The site on this bacterial HEPN domain-containing protein posed a mixed chemical problem. Prolines, leucines and a valine formed a nonpolar patch bordered by arginine and glutamate, so a binder had to cover hydrocarbon while accommodating charges of both signs. All structures and binding outcomes here were predicted by computation, and none came from experiment.

Target sequence: MASAEDARYRLGLAEGFLAEAREDLALRRWRSCADNSQLGVENAAKSALALLGPVGRTHDPADLLRQALLNNRFSPPLVPQVTRLSELASQLGWDVHMASDYGDEIGRRTPWEIFDESAADQALHLAEEGVEVARDVVGGFR

Starting minibinder, 81 residues: SIPEIKRQKAIIMAQLMGVVKQIESVLDQMQAAGKKGGKDGKARYKALAKIRRKLRATANRLARKWAGLNEEQEKAEAALQ

In silico complex, binder last:
């Protein structure tokens, strides 16, 4: 089973998106920062799931992490970290990605009107914690 | 004794899974409070966030206790070889 290789690959994706989000914040690109932060957390959550086997197509890795936790798929030392990762993936969920691409179509606000510096900074903070947690989970899974 | 350590680890595992279920329930309630909004929704969200933080601290304590017992078990098993 190639689960460890898949987990490291997804963690690499998460790291890449986090690095781009940091650059976006420094360049005052608030929308892009939030979008790349979300992709960072999404891939971080998927990296933890990949440890358990093939990750199916999903838009909600947070829910799959919660299901895995309730089914005792993680050893106790990892449970608090995986729980936190699922919380972060829920906070920075797919709705953020949709808003970063399409904005608020009903309220007629573009993505660049929705995401300001505060929103970008918050998203990046969540992503930094999410990727750090994922590193610990993937590194501690032996 | 090794059997007693194993019994204690199982108790902690059950307690930890109970805490995980409680955290999931709190997260669901926080989502509902956020969607409702208003003064009452915001107040409920904040109260639930405090509960979640306490549950997370409990989960951390249980995980550490389990890890300590696991180390004791490994030492005891090694001593038998």

The binder met the site with two helices. Each mutant was made from the reference, the best design up to that point, and compared with it. Swaps were carried forward only where stated.

## Mutant 1: W66H

W66H, in binder helix 2, was predicted to be severely damaging. The tryptophan had rested against target P76 and P77, whereas the mutant could not be placed reliably on the target. Proline rings pair well with broad aromatic faces, and histidine was probably too small and polar to substitute.

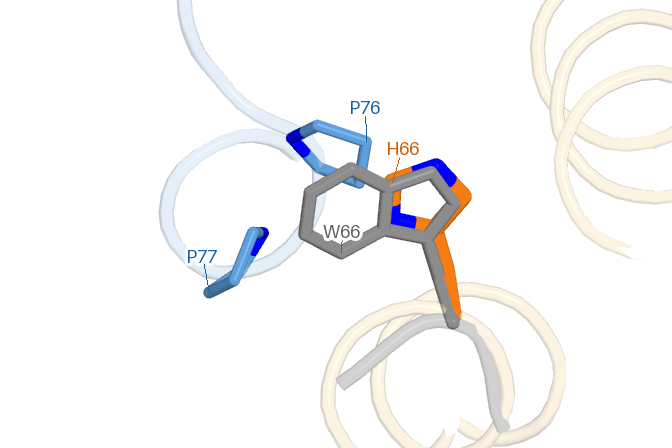
W66H overlaid on the reference pose near target P76 and P77, with the old side chain gray, the new one orange and target residues blue. Here and below, any dashes link polar atoms that lie close in one sampled model; a bond that most other predictions lack is treated as absent in the text.

## Mutant 2: R52S

R52S, in helix 2, was predicted to be advantageous and entered the reference. The arginine had lain against target E87, close to the like charge of target R84. Serine hydrogen-bonded to E87 instead. Relief of repulsion plausibly outweighed a lost contact between binder V20 and target L69.

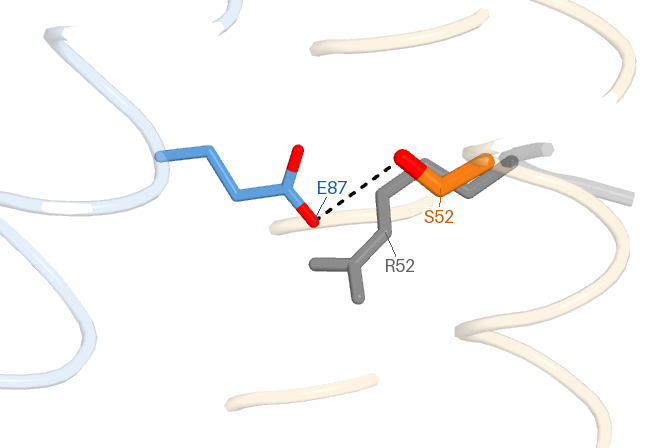
R52S beside target E87.

## Mutant 3: M30D and A67G

The predicted effect of M30D in helix 1 with A67G in helix 2 was negative. The original residues had grazed target E87 and P77, respectively, and neither replacement held a steady contact. Aspartate may have repelled E87, or glycine may have loosened its helix, but the swaps were not separated.

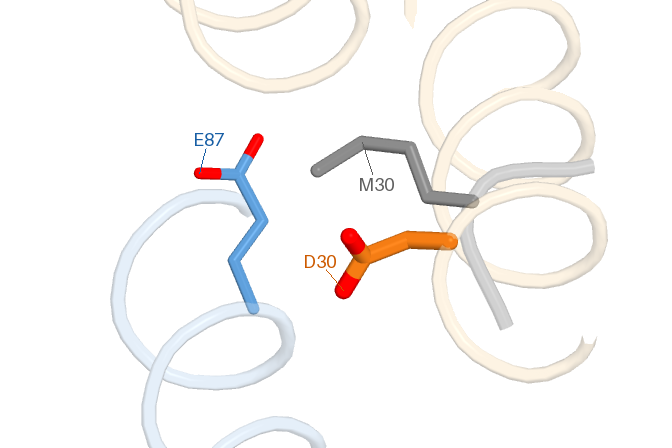
M30D with target E87.

## Mutant 4: Y45V

Y45V, in helix 2, was predicted to be tolerated. The tyrosine had only brushed target Q91, and valine made no lasting contact, suggesting that the ring contributed little to the interface.

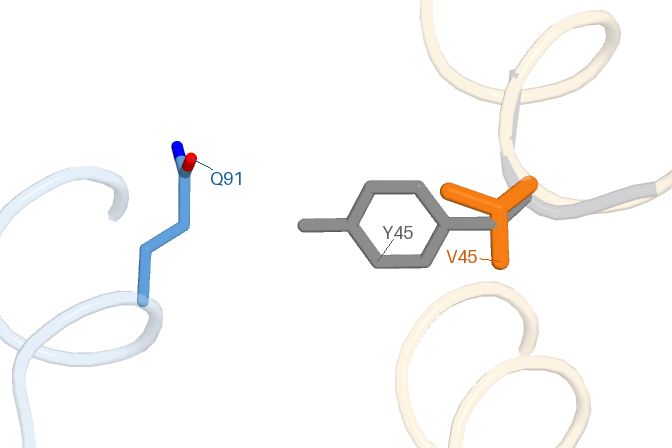
Y45V with target Q91.

## Mutant 5: A67W

With A67W, the design was expected to be a much weaker binder. The alanine had sat at the edge of target P77, and tryptophan left no dependable model of the complex. The position may have lacked room for so large a ring.

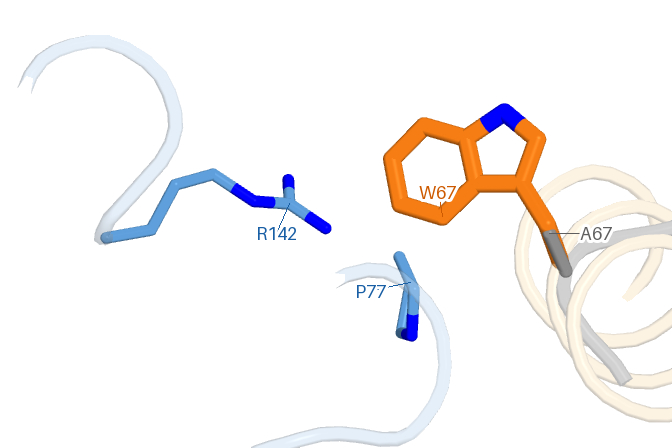
A67W with target P77 and R142.

## Mutant 6: R56E and A63F

Together, R56E and A63F in helix 2 were predicted to be highly damaging. Binder R56 had lain against target R84 and formed a salt bridge with target E87, while binder A63 had met target P80. No convincing binding arrangement remained. Either a carboxylate facing E87 or a ring crowding P80 could have been responsible.

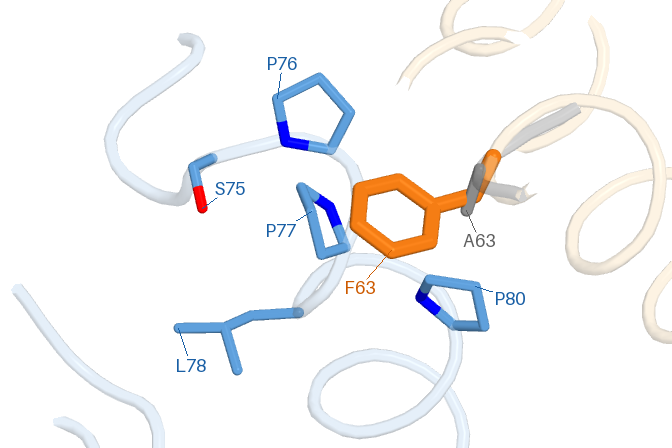
A63F overlaid on the reference pose, with target S75, P76, P77, L78 and P80.

## Mutant 7: K21I

The predicted effect of K21I, in helix 1, was neutral. Lysine had leaned on target L70, presumably through its hydrocarbon stem. Isoleucine scarcely reached that leucine, and the binder shifted on the target, so a more hydrophobic side chain brought no evident benefit.

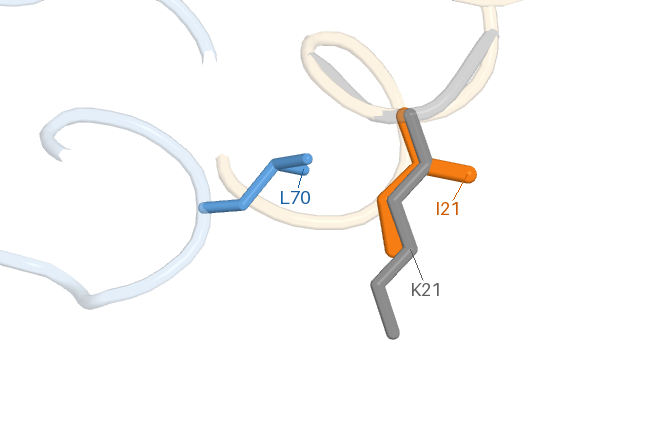
K21I beside target L70.

## Mutant 8: L16F and V20A

Combining L16F and V20A in helix 1 had a strongly negative predicted effect. The leucine had fitted against target P76 and V79, and the valine had lightly touched target L69, L70, V79 and T83. The mutant's placement was uncertain. Added bulk at one position or lost coverage at the other may have spoiled the fit.

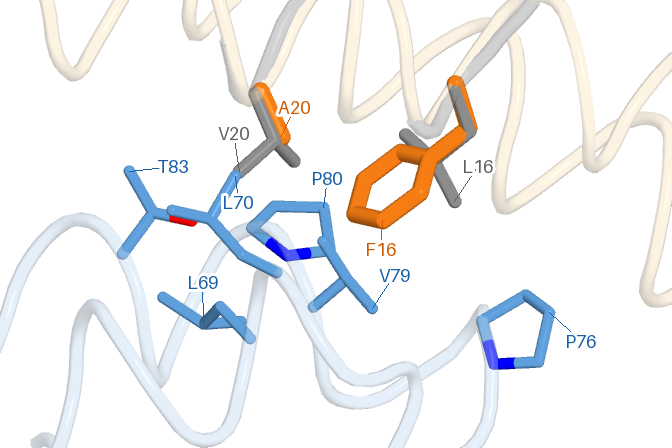
L16F and V20A overlaid on the reference pose, with target L69, L70, P76, V79, P80 and T83.

## Mutant 9: E24F

E24F, in helix 1, was predicted to be highly advantageous and was carried forward. Glutamate had contacted only target R66, whereas phenylalanine also reached target L69, T83 and S86. Binder D28 gained a salt bridge with R66 as well. The ring apparently covered a partly nonpolar surface ill suited to a carboxylate, while the aspartate one turn along paired with the charge.

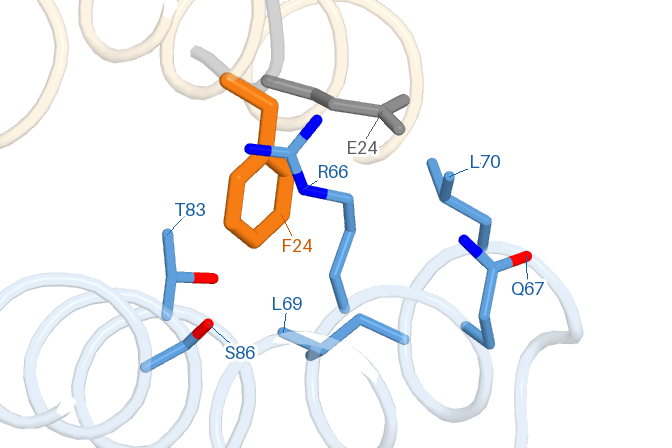
E24F among target R66, Q67, L69, L70, T83 and S86.

## Mutant 10: M13H and R56Y

The mutant carrying M13H and R56Y was expected to be a stronger binder, and it became the reference. In helix 1, histidine met target P76 as methionine had. Tyrosine retained the arginine's contact with target R84, added target T83 and replaced the salt bridge to target E87 with a hydrogen bond. Binder F24 also traded target S86 for L70. Broader packing may have helped, but neither swap could be credited alone.

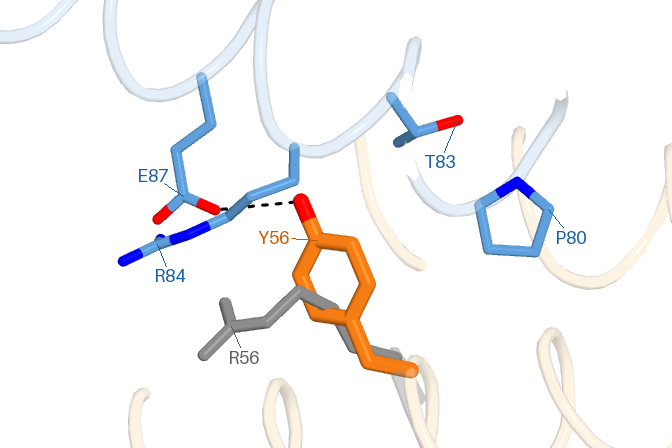
R56Y with target P80, T83, R84 and E87.

## Mutant 11: F24M

F24M was predicted to be tolerated, with no gain over the reference. Methionine preserved the contacts with target R66, L69 and L70 and gave up T83. A flexible nonpolar chain seemed to serve about as well as a ring.

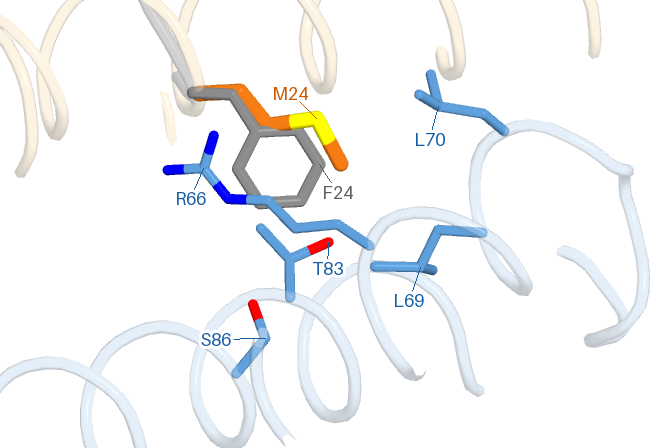
F24M among target R66, L69, L70, T83 and S86.

## Mutant 12: Y56K

Y56K had little predicted effect. Lysine lost the tyrosine's packing against target T83 and R84 and brought a like charge near R84, but formed a salt bridge with target E87. These changes may have offset each other, and tyrosine did not appear essential.

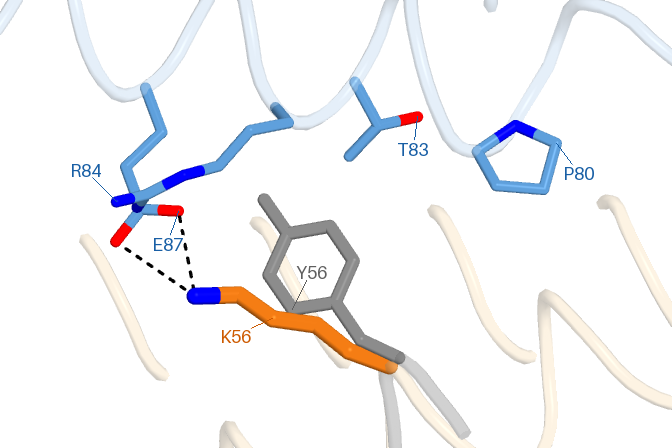
Y56K with target P80, T83, R84 and E87.

## Mutant 13: L16Y

For L16Y, the predicted effect was strongly negative. Tyrosine contacted target P76 and V79 just as leucine had, so the contacts did not explain the loss. Taken with the earlier mutant containing L16F, the result suggested that aromatic rings fitted poorly here.

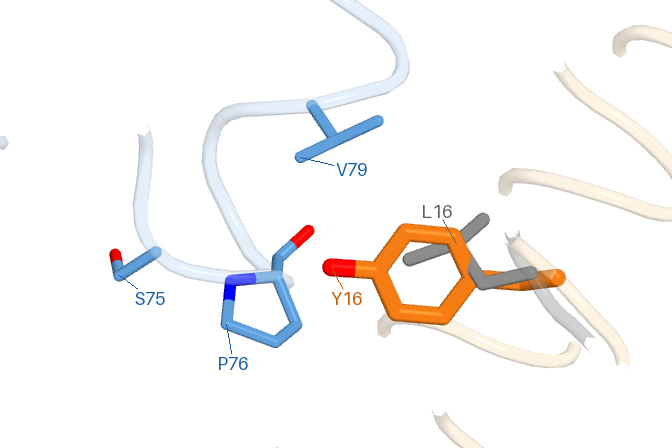
L16Y beside target S75, P76 and V79.

## Mutant 14: F24N and Y56I

F24N with Y56I was expected to give a weaker binder. Asparagine retained target R66 but lost L69, L70 and T83. Isoleucine still lay against target T83 and R84, without the tyrosine's hydrogen bond to E87. Reduced nonpolar coverage, the missing hydrogen bond or both could have accounted for the decline.

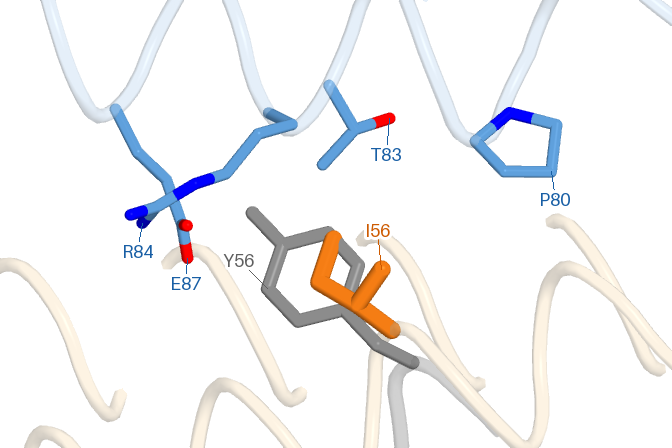
Y56I with target P80, T83, R84 and E87.

## Mutant 15: L27H and Y56R

The pair L27H and Y56R was predicted to be tolerated. In helix 1, histidine kept the leucine's contact with target E87, added S90 and Q91, and hydrogen-bonded to S90. Arginine lost target T83 and regained its salt bridge with E87, again near the positive charge of target R84. The swaps may each have been neutral or may have cancelled out.

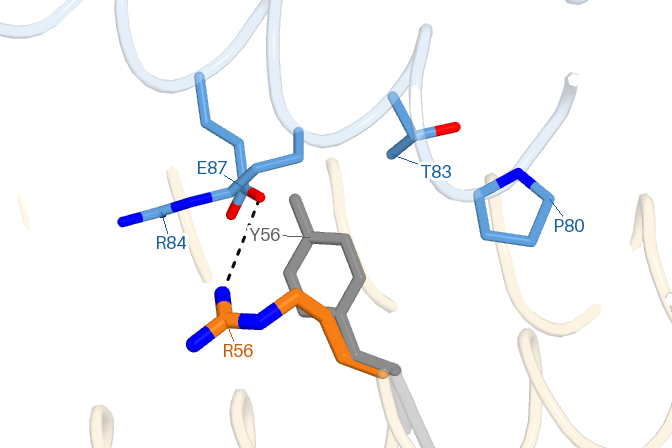
Y56R with target P80, T83, R84 and E87.

## Mutant 16: Y45F and A59Y

Y45F and A59Y, both in helix 2, were jointly predicted to be very damaging. Phenylalanine lost a marginal contact with target Q91. Where alanine had met only target P80, tyrosine also reached P76 and V79 and hydrogen-bonded to the P76 backbone. However, binder H13, L16 and K21 lost their contacts with target P76, V79 and L70, respectively. Because position 45 had tolerated valine, displacement of helix 1 by the new tyrosine was the likelier cause, although A59Y was not tested alone.

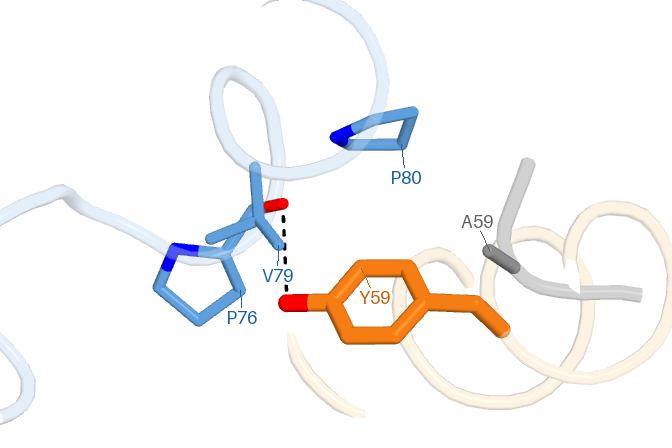
A59Y with target P76, V79 and P80.

## Mutant 17: H13N

With H13N, the design was expected to bind about as well as the reference. Histidine had rested on target P76, while asparagine only skimmed target N72 and P76. Close packing at this position therefore seemed dispensable.

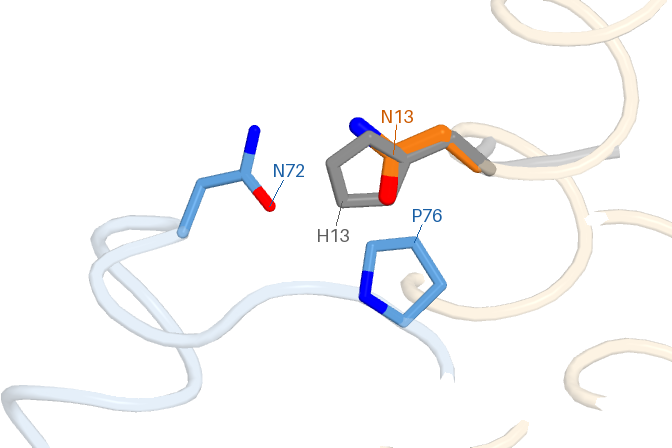
H13N near target N72 and P76.

## Mutant 18: F24L

The predicted effect of F24L was neutral. Leucine maintained the contacts with target R66 and L70 but not L69 or T83. As with methionine, nonpolar character appeared to matter more than the full reach of the ring.

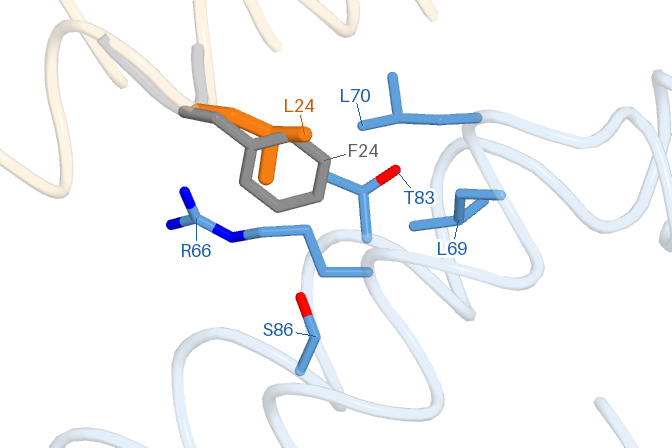
F24L among target R66, L69, L70, T83 and S86.

## The resulting design and its interface

The best design overall was mutant 10, which carried M13H, E24F, R52S and R56Y. It was expected to be a much stronger binder than the starting design, and its interface was modelled with confidence.

Final sequence: SIPEIKRQKAIIHAQLMGVVKQIFSVLDQMQAAGKKGGKDGKARYKALAKISRKLYATANRLARKWAGLNEEQEKAEAALQ

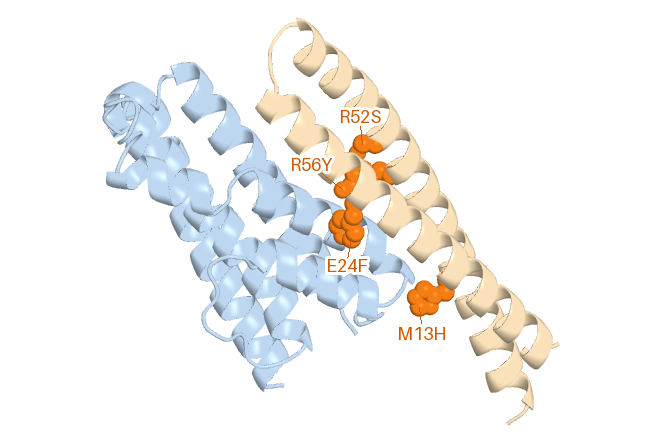
The final complex, with the target pale blue, the binder pale orange and the side chains that differ from the start as orange spheres.

The predictions favored close nonpolar coverage of the target. Binder W66 lay on target P76 and P77, binder L16 on target P76 and V79, and binder A59, N60 and A63 around target P80. At binder position 24, facing target R66 and its neighboring leucines, phenylalanine, methionine and leucine served comparably, and in the final design binder D28 paired with R66. Near target R84 and E87, the predictions preferred serine to arginine at binder position 52 and accepted tyrosine or lysine, each able to engage E87, at 56. Binder positions 13, 21 and 45 allowed some variation.

The predictions disfavored histidine in place of binder W66, tyrosine at 16, glutamate at 24 and tryptophan at 67. On the less direct evidence of paired swaps, they also argued against asparagine at 24 and an acid at 56, and for keeping the side chains at 59 and 63 small.